Interviewer: The target is a ferritin-like domain-containing protein from Bacillota: MTTLDQIIRLLNLDLSWEYAAMIQYIQHASMLTGPEYTAIIQEELQHAQAEHEHAVMLATKIQYLGGVPTVSVAEIKTSLDNAEMLRQDLQAEIDALTRYRQRIEQLEAMHLYDVALMIRQIALVEQEHIINLEKALGIRKVR

The starting design is a 79-residue minibinder: MRRLTKAEAVALAEKAFEKVMNGQSGGARDFARVLDYAERSGDYSYDTIVEIIDLFMEYLEGDDEEQEEAAKRIERLLD

The two are predicted to dock like this:
């Protein structure tokens, strides 16, 4: 059973990961090198912009629910290897989508449908980020 | 604060479809603004908006036929 206080804490956890994702994308975009990664740099910066938008959406809704948006930043991963930077980004996106799917179920069970819809919008964008990163890494999904 | 009209939301959905079809990034982000329009308009039930989201997820991963079918259904639901 999820209480309002508990859902606010979980949304703040989500917010802390959005802050981390935004910073991680910016840092990786600056560190990616080589001619084959030039287009990927721009995609990384676009992903960072989307994470900023997600953070604003989460913070706004947390305040609406009576909470205080966190200023905590979750773990940021770095690497000197281009492919490892992209793998770190992909894993962060997969983890985020997993959390957001659980969040949607929790919010719907509480009849917080406006918040659930917001999370569904965020999850849609995260799904596109996953597709983009898989393409950049040469990962093909056949199903 | 700038609000989309229905005609602008449909045009933005078509732009999002085109980005995905051309392999360009940002289509889902554009489509999220269509969903914001749908919610703020009050013209669509929650279940309808969820169906639209699910159809766009199918569009993101679909082949040509799946993309055509999903886009047609999305536009019908927005109408």
């Amino acid at each position: 059973m999820t209480t309002l206080d508990q859902i606010i804490r979980l949304l703040n956890l989500d917010l802390s990961w959005e802050y981390a994702a935004m910073i991680q994308y910016i840092q990786h975009a600056s560190m990616l090198t080589g001619p084959e990664y030039t287009a990927i740099i721009q995609e990384e910066l676009q992903h960072a912009q989307a994470e900023h938008e997600h953070a604003v959406m989460l913070a706004t809704k947390i305040q609406y629910l009576g909470g205080v948006p966190t200023v905590s930043v979750a773990e940021i991963k770095t690497s000197l290897d281009n492919a490892e930077m992209l793998r770190q980004d992909l894993q962060a996106e997969i983890d985020a989508l997993t959390r957001y799917r659980q969040r949607i179920e929790q919010l719907e069970a509480m009849h917080l449908y406006d918040v659930a819809l917001m999370i569904r919008q965020i999850a849609l964008v995260e799904q596109e980020h996953i597709i983009n990163l898989e393409k950049a890494l040469g990962i093909r999904k056949v199903r | 604060m700038r609000r989309l009209t229905k005609a602008e939301a449909v045009a933005l959905a078509e732009k999002a479809f085109e980005k995905v079809m051309n392999g360009q990034s940002g289509g889902a982000r554009d489509f999220a603004r269509v969903l914001d329009y749908a919610e703020r308009s009050g013209d669509y039930s929650y279940d309808t908006i969820v169906e639209i989201i699910d159809l766009f997820m199918e569009y993101l991963e679909g082949d040509d036929e799946e993309q055509e079918e999903a886009a047609k259904r999305i536009e019908r639901l927005l109408d």

Where do they meet?

Designer: The binder's second and third helices lie against a helical stretch of the target, where L117, L124 and V125 sit among polar residues such as R120, Q121, Q127 and E128. All structures and binding outcomes here are computational estimates, not measurements.

Interviewer: What does G26K do?

Designer: Binder G26, in the loop before helix 2, makes a backbone hydrogen bond to target E128. Lysine is predicted to destabilize the complex greatly. It rests against target Q46 and the bond disappears, perhaps because the long side chain displaces the loop.

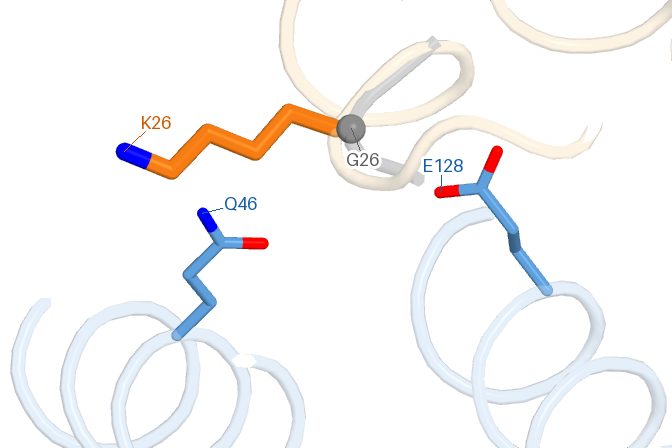
G26K, with the old residue in gray, the new one in orange, and target Q46 and E128 in blue. Only one of the repeated predictions is pictured each time, with dashes for its possible hydrogen bonds; only those that persist from model to model count as bonds in the text.

Interviewer: And Y46L?

Designer: Binder Y46, on helix 3, hydrogen-bonds to target E108 and R120 and lies against E108, Y113 and L117. The mutant scores far below the starting design. Its placement is uncertain, but leucine lacks the ring and hydroxyl that probably anchor this spot.

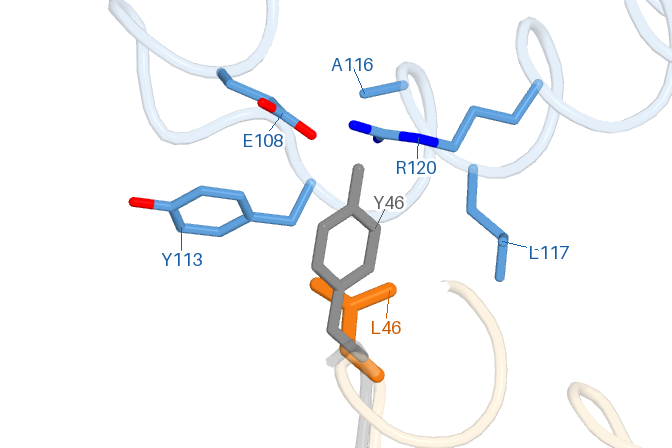
Y46L beside target E108, Y113, L117 and R120.

Interviewer: What about A32V?

Designer: On helix 2, A32 only grazes target Q121 and V125. Valine is predicted to boost binding, so this mutant becomes the baseline for further substitutions. V32 sits against Q121, probably filling a small gap.

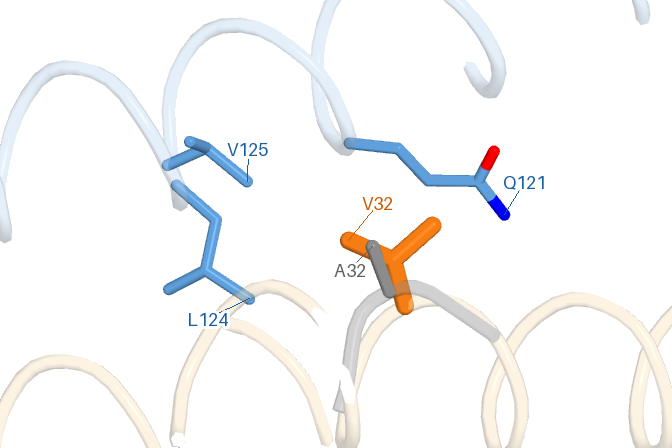
A32V with target Q121, L124 and V125.

Interviewer: How does L60Q fare?

Designer: L60, on helix 3, leans on target E128. The substitution is predicted to stabilize the complex and joins the baseline. Glutamine hydrogen-bonds to target Q127 and the backbone of L124, suggesting that an amide suits this polar edge better than a hydrocarbon. Binder D54 also gains a salt bridge to target R120, and M57 a backbone bond to Q127, while E61 loses its hydrogen bond to Q127.

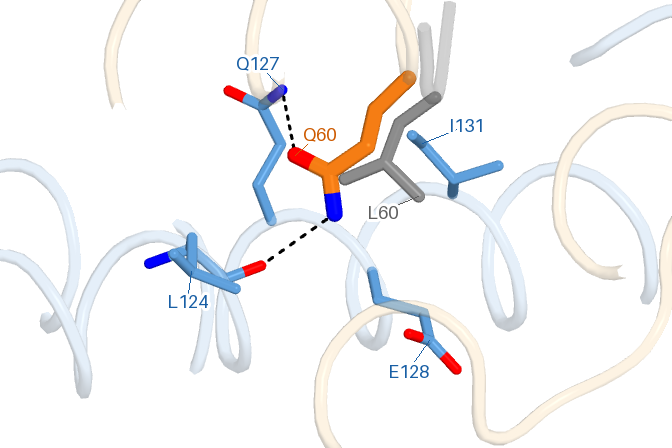
L60Q among target L124, Q127, E128 and I131.

Interviewer: What happens with G26A/R29Y/E39S/E61N?

Designer: In the baseline, G26 bonds to target E128, E39 touches L117, and R29 and E61 form salt bridges with target E53 and R140. The mutant scores below the baseline. A26 keeps its bond, Y29 hydrogen-bonds to target H129, and N61 to Q127 and R140, but S39 hardly reaches L117. Lost packing or charge pairing may contribute, though no single substitution can be blamed.

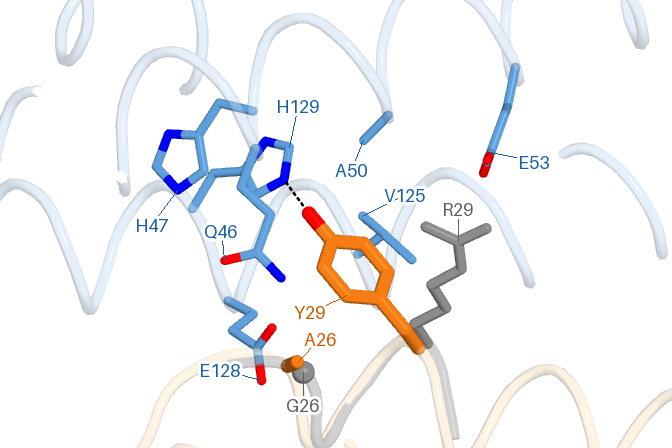
R29Y and G26A near target Q46, E53, V125, E128 and H129.

Interviewer: And E61V alone?

Designer: E61, on helix 3, touches target Q127 and pairs with R140. Predicted binding is essentially unchanged, so the baseline stays. Valine meets target I131 instead; either that compensates or the salt bridge is worth little.

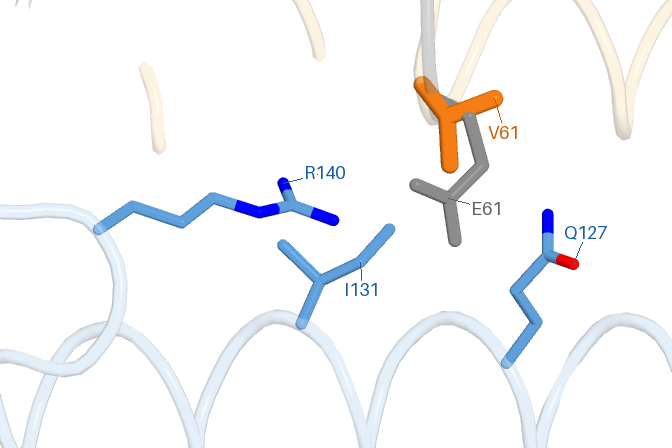
E61V with target Q127, I131 and R140.

Interviewer: What does G23A do?

Designer: This loop glycine just brushes target K135. The mutant scores level with the baseline and is not kept. Alanine makes the same faint contact, so its methyl seems to add nothing.

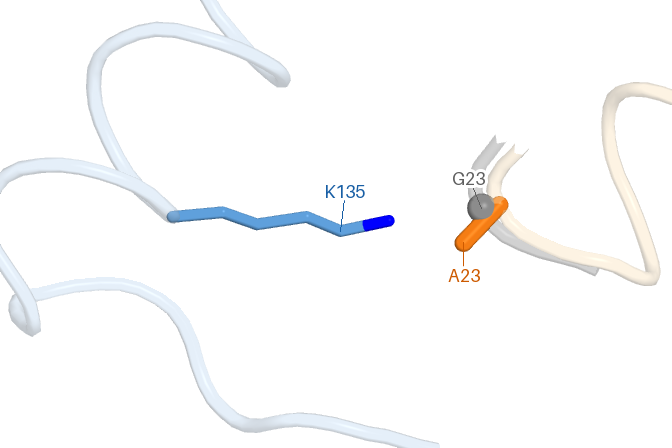
G23A beside target K135.

Interviewer: How about S25R/R29S/D36N/M57F?

Designer: Binder S25 and D36 only skim the target, R29 pairs with target E53, and M57 lies on L124 and Q127, with a backbone bond to the latter. The combination is predicted to diminish binding. R25 reaches target Q46, N36 hydrogen-bonds to Q121, and F57 covers A123, L124 and Q127. However, S29 has no lasting contact and binder V32 leaves L124, losses that may outweigh the gains.

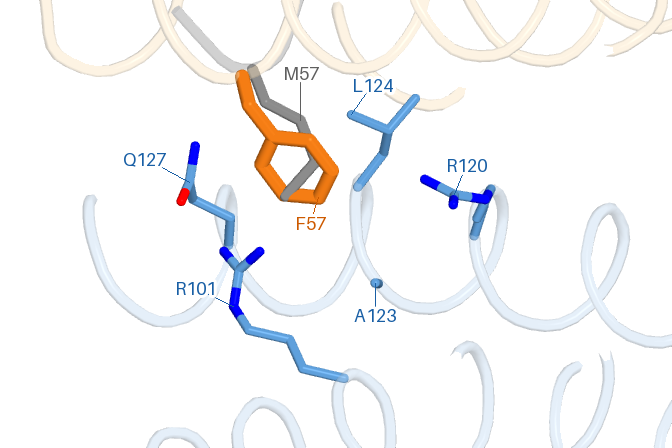
M57F with target R120, A123, L124 and Q127.

Interviewer: And R29E/I53A/Q60R/R76E?

Designer: R29 pairs with target E53, binder I53 rests on R120, and Q60 bonds to L124 and Q127. R76, on helix 4, has no regular partner on the target. This mutant scores far below the baseline. E29 touches target V125, A53 and E76 make no stable contact, and R60 lies on Q127 and I131 without glutamine's hydrogen bonds. Losing those bonds and placing an acid near target E53 are both plausible costs.

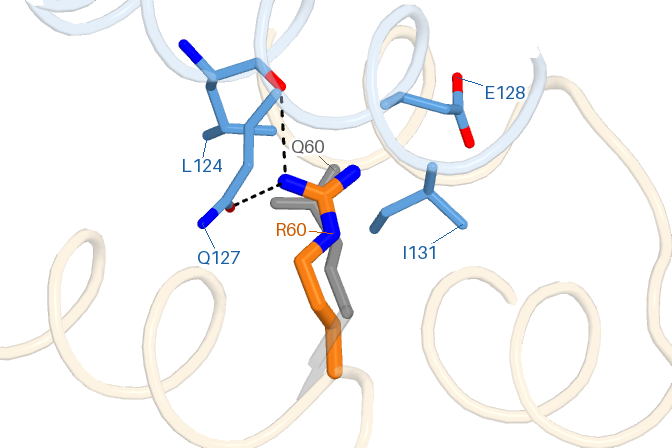
Q60R among target L124, Q127, E128 and I131.

Interviewer: What does R29Y do by itself?

Designer: It replaces the helix 2 arginine that pairs with target E53. Predicted stability hardly moves, and the baseline keeps arginine. Tyrosine lies against target Q46, A50 and V125 and hydrogen-bonds to H129, while binder V32 slips off Q121. That looks like an even trade, so R29Y alone does not explain the decline with G26A/R29Y/E39S/E61N.

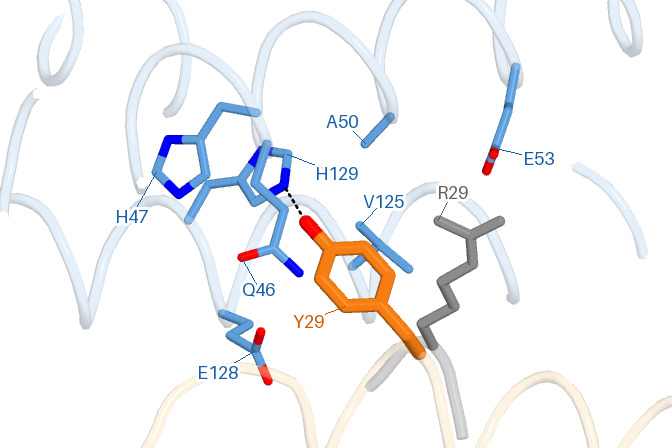
R29Y near target Q46, A50, E53, V125 and H129.

Interviewer: What about Y46Q/V50A/F56L/Q60R?

Designer: All lie on helix 3, where Y46 bonds to target E108 and R120, V50 touches R120, F56 touches L124, and Q60 bonds to L124 and Q127. The set is predicted to destabilize the complex severely. No reliable binding arrangement emerges, possibly because both ends of the helix lose their hold at once.

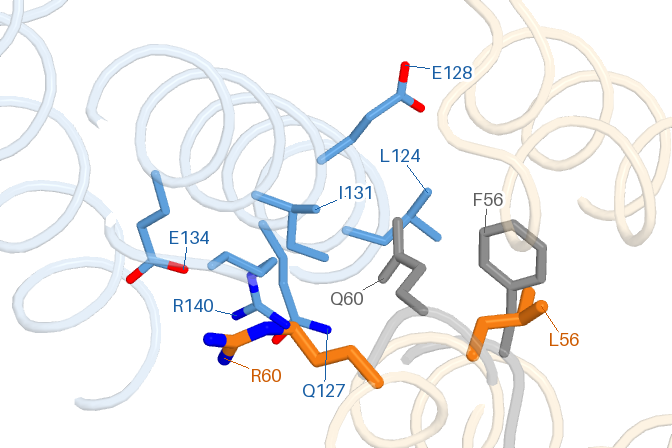
Q60R and F56L, overlaid on the baseline's pose, near target L124, Q127, E128 and I131.

Interviewer: And Y46M?

Designer: The tyrosine bonds to target E108 and R120 and contacts Y113. Methionine is predicted to diminish binding sharply. It touches only target L117. As with leucine, a hydrophobic side chain apparently cannot replace a ring that also carries a hydrogen-bonding hydroxyl.

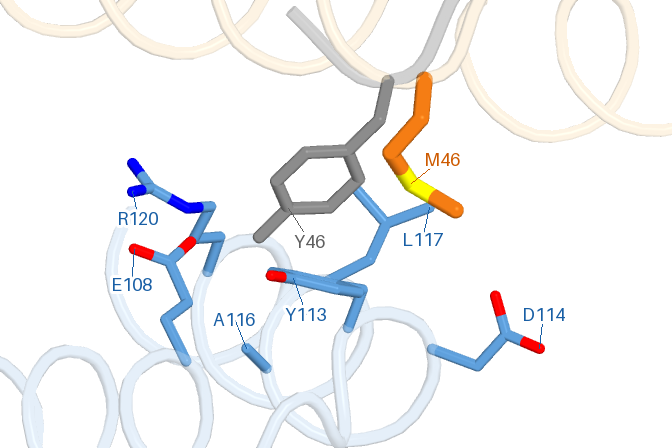
Y46M beside target E108, Y113, L117 and R120.

Interviewer: How does A28L fare?

Designer: A28, early in helix 2, nestles against target L124, V125 and E128, with a backbone bond to E128. Leucine scores far below the baseline. It touches the same residues, but binder positions 26 and 28 lose their bonds to E128, and V32 parts from Q121 and L124. The extra bulk probably props the helix away from the target.

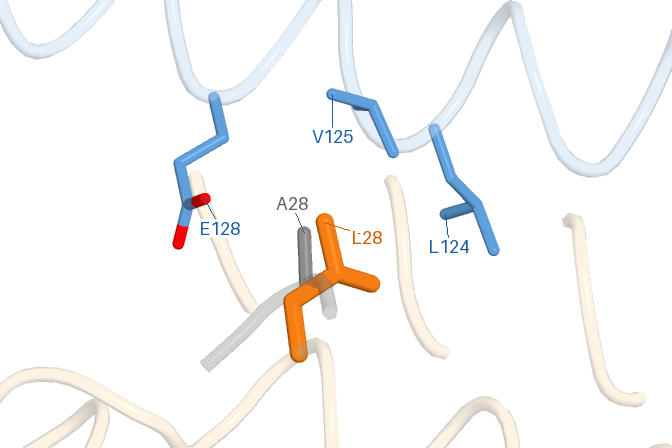
A28L against target L124, V125 and E128.

Interviewer: What happens with V32T/L35I/Q60K/E61D?

Designer: V32 and L35 contact target Q121, V32 also meets L124, Q60 bonds to L124 and Q127, and E61 pairs with R140. Together the substitutions are predicted to diminish binding greatly. T32 and I35 still reach Q121, and D61 pairs with target K141, but K60 merely rests on I131. Glutamine's missing bonds are again a suspect, although this mutant cannot isolate them.

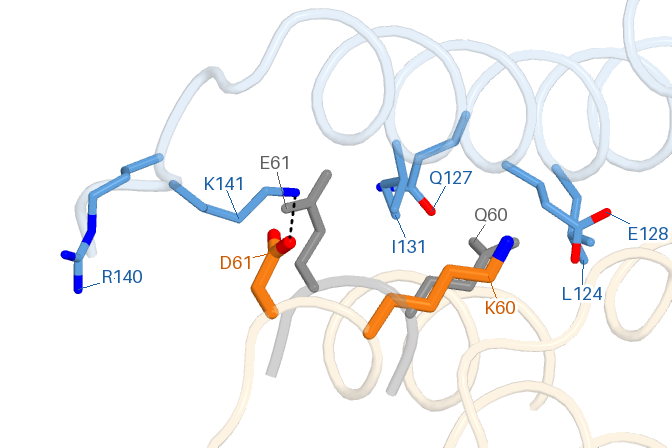
Q60K and E61D with target L124, Q127, I131, R140 and K141.

Interviewer: And M21Q?

Designer: M21, on helix 1, has only a glancing contact with target R143. The mutant scores about the same as the baseline and is not kept. Glutamine finds no steady partner, which suggests a peripheral position.

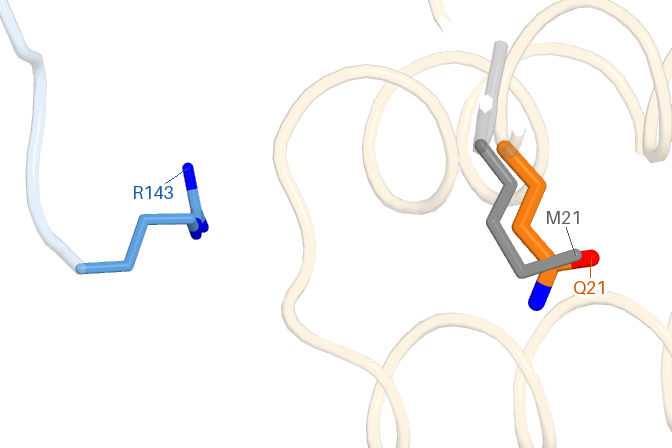
M21Q near target R143.

Interviewer: What about V50A/I53A/M57F/E61V?

Designer: Along helix 3, V50 and I53 touch target R120, M57 contacts L124 and Q127, and E61 touches Q127 and pairs with R140. The mutant scores above the baseline and replaces it. Both alanines still meet R120, V61 meets Q127, and F57 spreads across target L97, A123, L124 and Q127. Binder V32 and D36 gain hydrogen bonds to Q121. Smaller neighbors may let the ring settle closer, but each substitution also appears in a mutant that brings no gain, so the credit belongs to the combination.

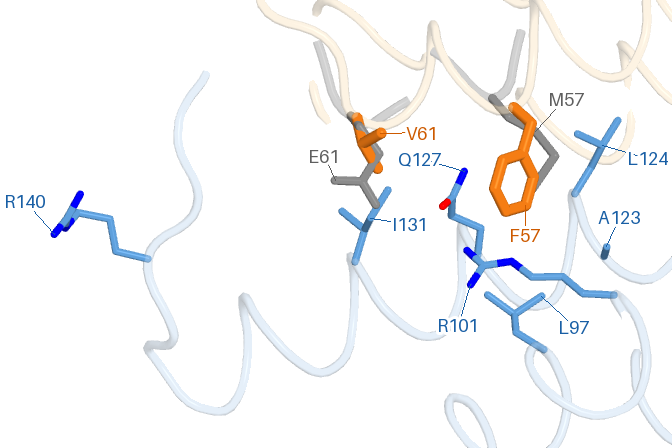
M57F and E61V with target L97, A123, L124, Q127 and R140.

Interviewer: Which design comes out best overall?

Designer: The one carrying A32V/V50A/I53A/M57F/L60Q/E61V, which scores far above the start and has a confidently predicted interface: MRRLTKAEAVALAEKAFEKVMNGQSGGARDFVRVLDYAERSGDYSYDTIAEIADLFFEYQVGDDEEQEEAAKRIERLLD

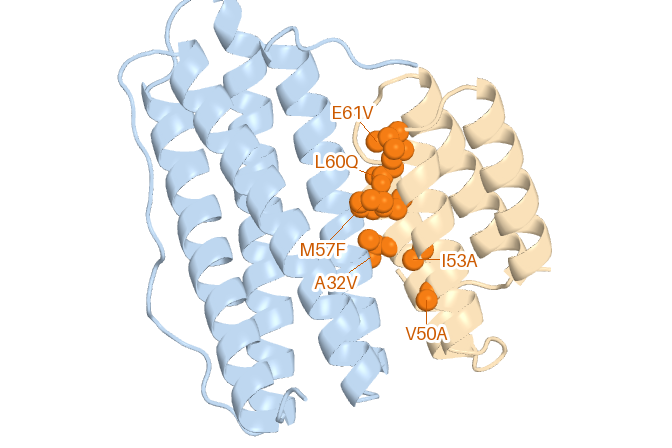
The final complex, with the target pale blue, the binder pale orange, and side chains that differ from the start as orange spheres.

Interviewer: So what does this target want from a binder?

Designer: The predictions favor close packing along target L117 and L124, with hydrogen bonds at either end. At one end, they favor tyrosine at binder position 46, bonding to target E108 and R120. At the other, they favor small residues at 26 and 28, which let the backbone reach E128, and glutamine at 60, bonding to Q127 and the L124 backbone. In between, valine at 32 suits target Q121, and phenylalanine at 57 is favored in company with alanines at 50 and 53 and valine at 61.

Binder positions 21, 23, 29 and 61 each tolerate the single substitution tried there. The predictions argue against bulky residues at 26 or 28 and against replacing Y46. They also disfavor arginine or lysine at 60, though that evidence comes only from combined substitutions.